Binder variants against a MoaD/ThiS family protein

A phenylalanine set in a strand stands out at this site on the target, a MoaD/ThiS family protein from Chloroflexota. The site also includes prolines, arginines and a loop near the end of the chain.

Target sequence: MAILRIPSALRRYADGQAKISVTGATVGELLTALEKTHPTLRSRICDEKGQVKHFINIFVNQDEIRTLAGLDSAIGEQDEVSIIPAMAGGS

Starting binder, a helical minibinder of 89 residues: SPEMRANMSREELRAYLRGFRRDVIAFARENPGFSEEDFRALLNVIDYFIDDEDDPAGVVRIANTLAEGFAAEGRTLLAELLRRMAAGL

Structure prediction before any mutation:
């Protein structure tokens, strides 16, 4: 079980919770599990193809997943996964 | 410094971030080359730190990681402003 940290801007889609426990050995598995329990929250993080939206950054602890293995980034039982909204990168 | 960050209260962190937010708004008004997309991205990141981070060292680490990613995307002014924010902590 990992802890998903939910930013204030998205808490309305997680019943007001700042943190939830989610299963998954990778970020991709975590997001798949999230679809089952909090589908609206998941739809704000991922597009219809299952990719992370451009204006969302995901961190495992202090490491942004694009510097790791993206959706294949590993998550341990004591890790925190943070969702950080940023402006969509349509440069 | 690490010692100053270790002693900074949550209120002091938020005051710094709100001040930096005001400076970014003023900068954007004076610099039409700063894209609206990057301006909004910077405000969103600052607002995330104000609302959702308690620890100045955490803010510094996240901001520098985001800046590295933005620089890699060619969004160099956005990256520089984030690094400046982090450097003031």

All structures here are models, and every outcome is predicted by scoring them, with nothing measured. Each variant changes the binder, building on the running best, which is initially the starting design.

1. Q: What do D51->A in helix 3 and F70->I in helix 4 do together? The starting design has no reliable placement on the target, so its contacts are unknown. A: The score is about level, and neither change is kept. The placement stays uncertain.

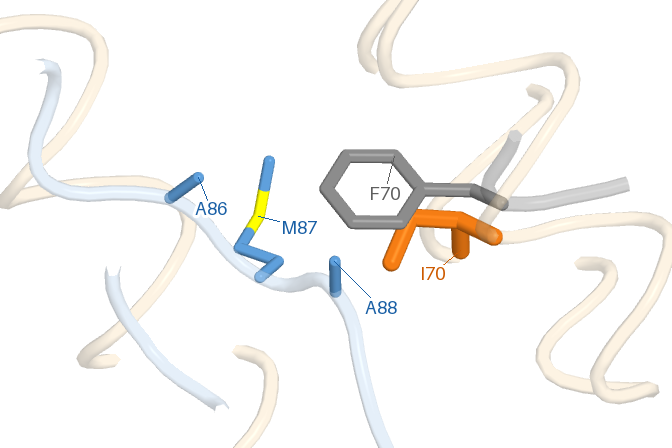
Binder change F70->I, with the old side chain gray, the new one orange and target A86, M87 and A88 blue. These views use one predicted model apiece and draw its polar contacts as dashes; some don't hold up in repeat predictions, and the text doesn't count them.

2. Q: How does E53->Y, trading a loop carboxylate for an aromatic ring, fare? A: It is predicted to diminish binding and is dropped. The negative charge may matter, though neither model is firm enough to show a partner.

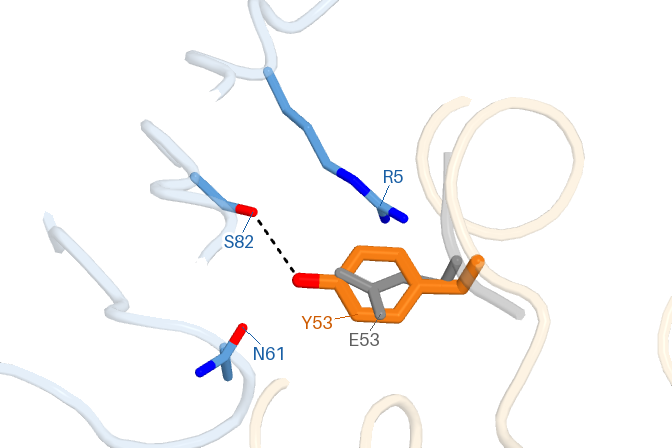
E53->Y with target R5, N61 and S82, the old binder overlaid on the new pose.

3. Q: What follows from Y48->V in helix 3 with L66->A in helix 4? A: The pair is inferior by the score and is set aside. Both changes remove hydrophobic bulk, a possible cause, but their effects cannot be separated.

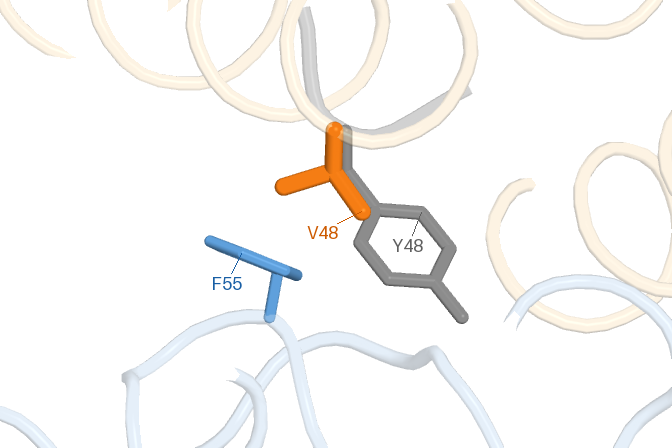
Y48->V with target F55, the old binder overlaid on the new pose.

4. Q: What happens when G74->D adds a charge to a binder loop? A: Predicted binding is essentially unchanged, and G74 stays. The binder still has no dependable position.

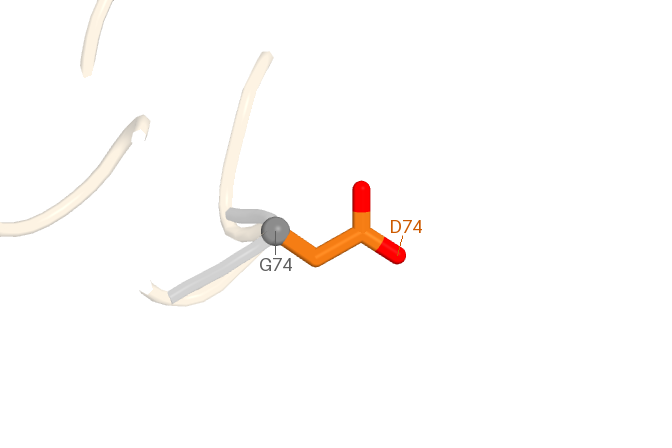
G74->D, with no target residue near enough to draw.

5. Q: How do A41->Q in helix 3 and R61->D in helix 4 compare with the running best? A: Together they are predicted to diminish binding, so neither is kept. The models are too uncertain to say why.

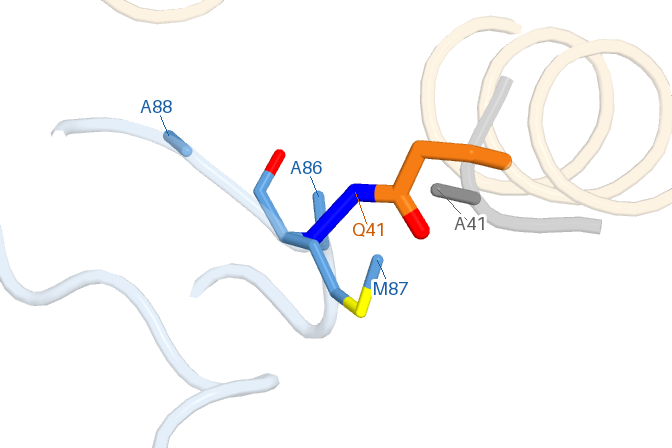
A41->Q with target A86, M87 and A88.

6. Q: What does R61->S, replacing a long cation with a small polar group, do alone? A: It roughly ties with the running best and is not adopted. The arginine seems dispensable in this poorly placed binder.

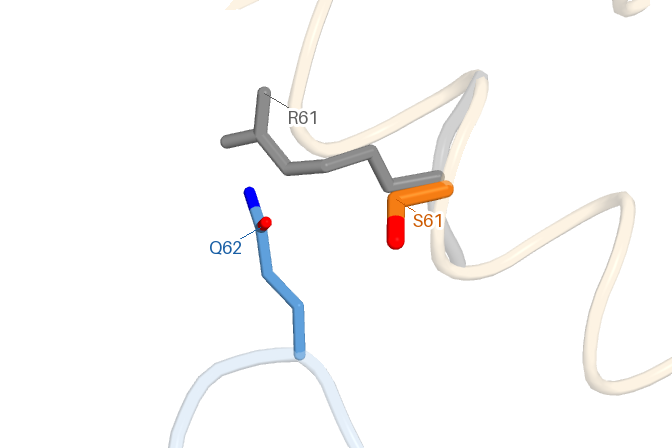
R61->S with target Q62.

7. Q: What comes of A41->F, which puts a ring on helix 3? A: By the score it is inferior, and the starting design remains the running best. No trustworthy contacts explain the result.

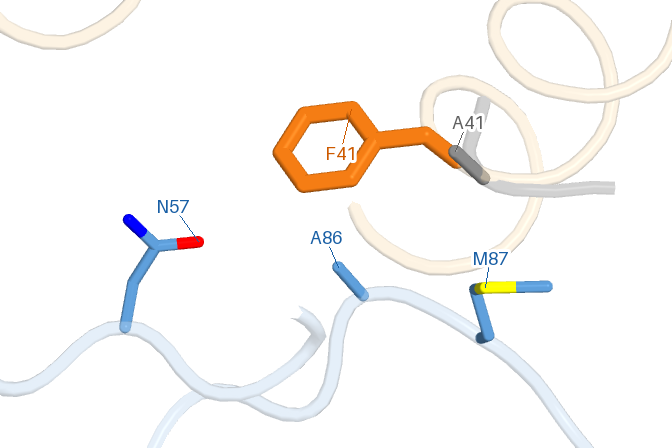
A41->F with target N57, A86 and M87.

8. Q: What comes of G58->R, which puts a long, charged side chain on helix 4? A: It is predicted to boost binding greatly and becomes the running best. The binder now has a well-defined position, with R58 hydrogen bonding to target S82 despite lying near the like charge of target R5. That bond may help locate the binder on the strand, and replacing flexible glycine may also steady the helix.

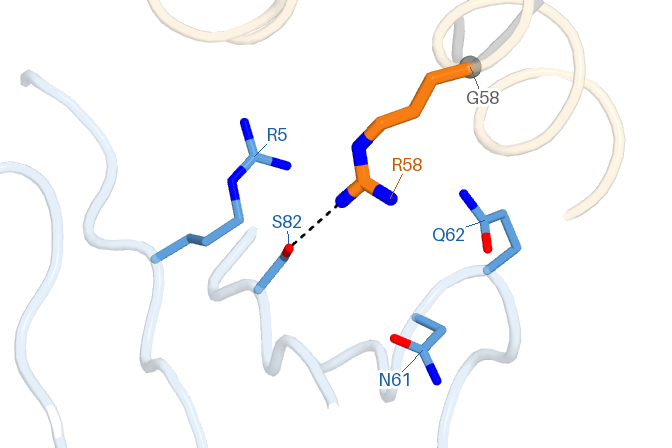
G58->R with target R5, N61, Q62 and S82.

9. Q: Binder N44 in helix 3 only grazes target P85. How does N44->S fare? A: It is far superior by the score and is carried forward. S44 hydrogen bonds to the backbone of target P85 and M87 and rests against A86 and M87, while binder A41 loses its contact with M87. The shorter side chain probably fits close to this loop, placing its hydroxyl within reach of the main chain.

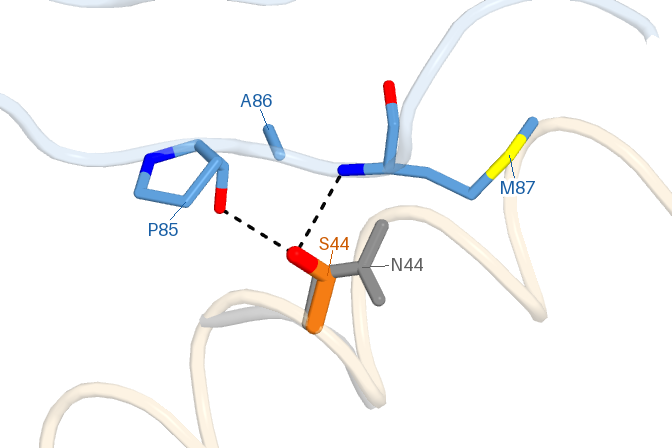
N44->S with target P85, A86 and M87.

10. Q: Binder R40 in helix 3 brushes target M87. What does R40->S do? A: The score hardly moves, so R40 stays. S40 lies against target A88, a contact that apparently brings no net benefit.

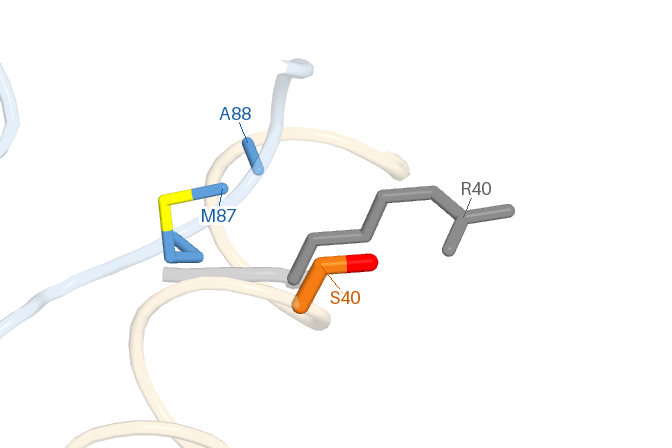
R40->S with target M87 and A88.

11. Q: Binder R61 makes glancing contact with target Q62. What is the effect of R61->D alone? A: The charge reversal is predicted to diminish binding and is discarded. D61 meets Q62 just as lightly, so contacts do not explain the loss. Since serine is tolerated in the starting design, aspartate's negative charge or its poor fit to helices may be responsible.

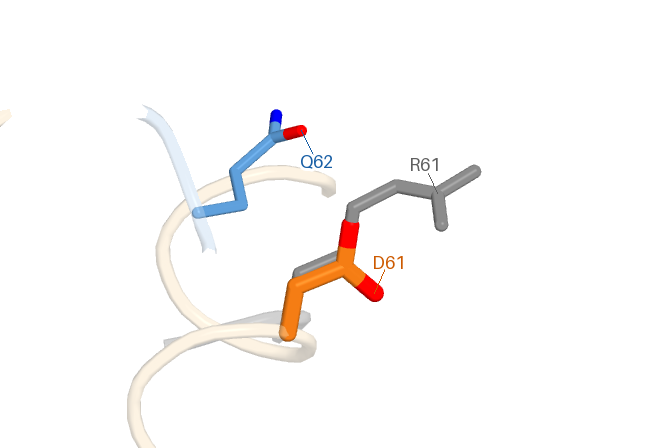
R61->D with target Q62.

12. Q: Binder Y48 lies against target P7 and I84, while binder R58, near target R5, hydrogen bonds to S82 and the N61 backbone. What do Y48->R and R58->A do? A: The variant is far inferior by the score and is dropped. The binder can no longer be placed reliably. Losing both aromatic packing and hydrogen bonds is a plausible cause, though each change's share is unknown.

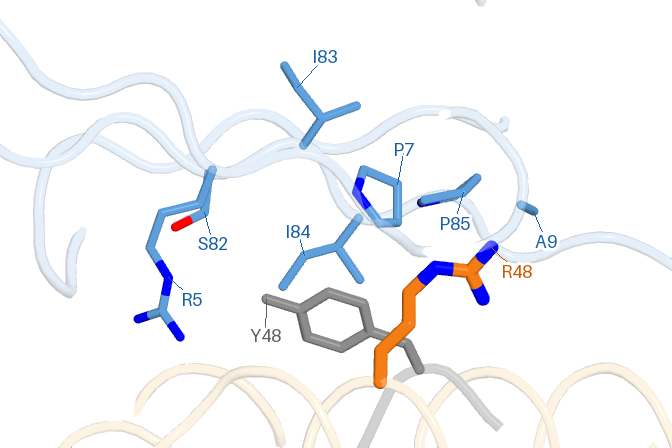
Y48->R with target residues including R5, P7, I84 and P85.

13. Q: Binder D51 just reaches target S8, and binder R58 bonds to target N61 and S82. How about D51->N with R58->W? A: They are predicted to diminish binding sharply, and neither is kept. N51 retains the faint S8 contact. W58 leans on target N61 and Q62 but makes neither of arginine's hydrogen bonds. That loss seems the likelier cause, although the change at 51 may contribute.

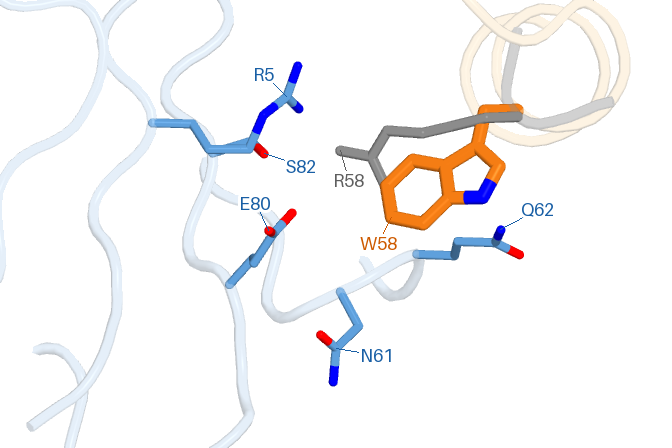
R58->W with target R5, N61, Q62, E80 and S82.

14. Q: Binder A41 sits against target A86. What does A41->W bring? A: It is inferior by the score, so alanine stays. W41 contacts target F55 as well as A86, but binder S44 loses its bond to the target P85 backbone. The large ring may nudge the loop away from the serine, gaining surface at the cost of a precise fit.

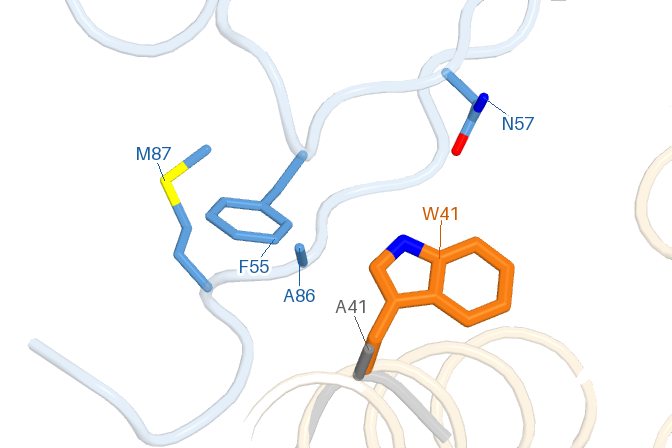
A41->W with target F55, N57, A86 and M87.

15. Q: In helix 3, binder E37 has no consistent target partner, while S44 bonds to the backbone of target P85 and M87. What follows from E37->D with S44->R? A: The pair is predicted to diminish binding greatly and is set aside. D37 hydrogen bonds to the target G90 backbone and binder A41 regains target M87, but R44 only skims P85 and M87. The new contacts probably cannot repay the loss of serine's bonds, though neither change is tested alone.

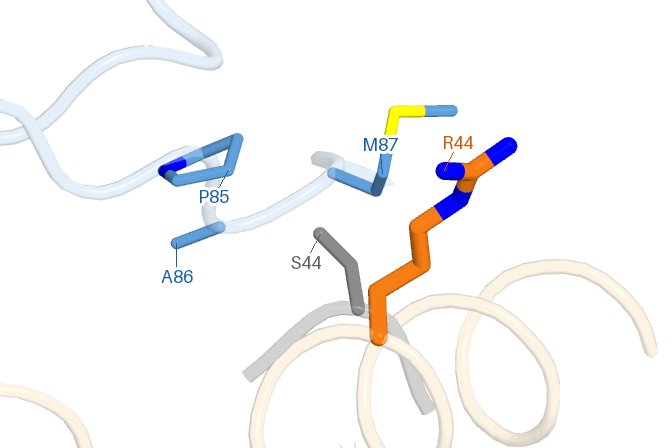
S44->R with target P85, A86 and M87.

16. Q: Binder R40 and F70 make only light contact, with target M87 and A86 respectively. What do R40->W and F70->Y do? A: This variant is superior by the score, and both changes enter the running best. W40 still only brushes M87, whereas Y70 hydrogen bonds to target N57. Tyrosine's added hydroxyl offers a reasonable explanation, but the gain can be credited only to the pair.

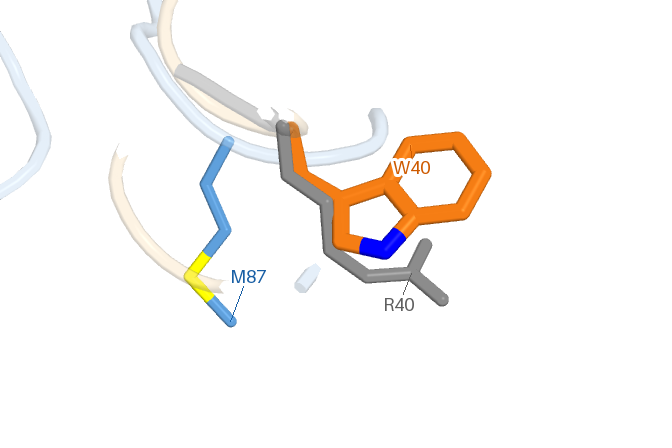
R40->W with target M87.

17. Q: Binder Y48 rests on target P7 and I84. What happens when Y48->F removes its hydroxyl? A: The change is predicted to diminish binding, and tyrosine stays. F48 keeps both contacts, but binder R58 loses its bonds to target N61 and S82 and settles against Q62, while binder I62 leaves target I84. The hydroxyl may indirectly support the geometry of neighbouring contacts.

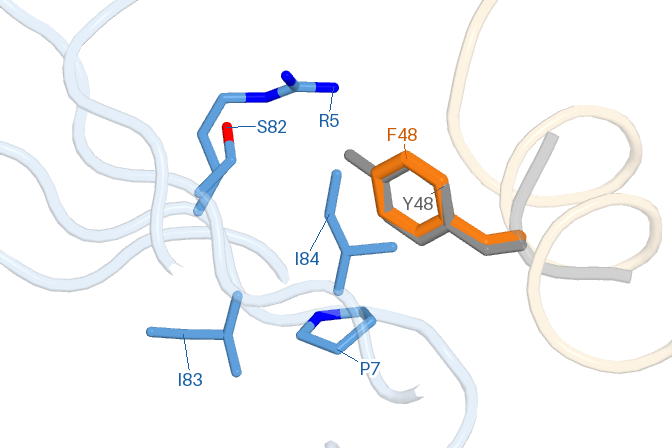
Y48->F with target R5, P7, S82, I83 and I84.

The overall best is variant 16, which carries R40->W, N44->S, G58->R and F70->Y. It is far superior to the start by the score, and its interface is modelled with confidence.

Final sequence: SPEMRANMSREELRAYLRGFRRDVIAFARENPGFSEEDFWALLSVIDYFIDDEDDPARVVRIANTLAEGYAAEGRTLLAELLRRMAAGL

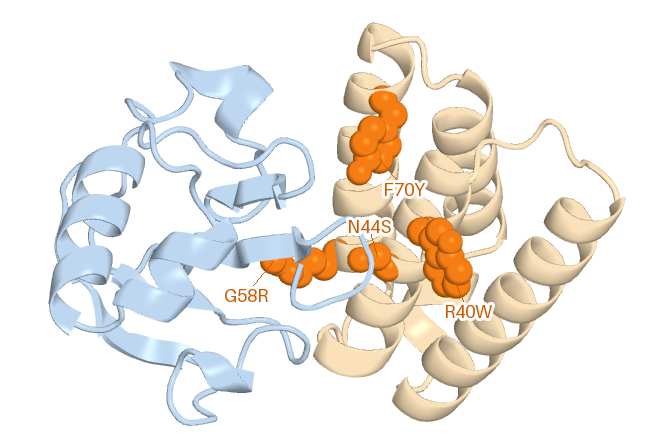
The final complex, with the target pale blue, the binder pale orange and side chains that differ from the start as orange spheres.

Against this target, the predictions favor two binder helices that combine hydrophobic packing with well-placed hydrogen bonds. The clearest preferences are a small hydroxyl at binder 44, for the backbone of target P85 and M87, and arginine at binder 58, for target S82 and the N61 backbone. Tyrosine at binder 48 covers target P7 and I84 and is preferred even to phenylalanine. Tyrosine at binder 70 reaches target N57, though its benefit is seen only alongside W40.

In the final model, binder I62, T65 and L66 cover target F59, and the compact binder residues A41 and V45 meet target A86. Acidic side chains complement the target's arginines: binder D52 forms a salt bridge with R11 and hydrogen bonds to S8, and binder E53 pairs with R5. Most of these positions are not varied alone, so their roles rest mainly on the model.

The predictions argue against bulky residues at binder 41, aspartate at 61 and trading the acid at 53 for tyrosine. Above all, they disfavor variants that give up the hydrogen bonds of S44 or R58, even when new contacts form in their place.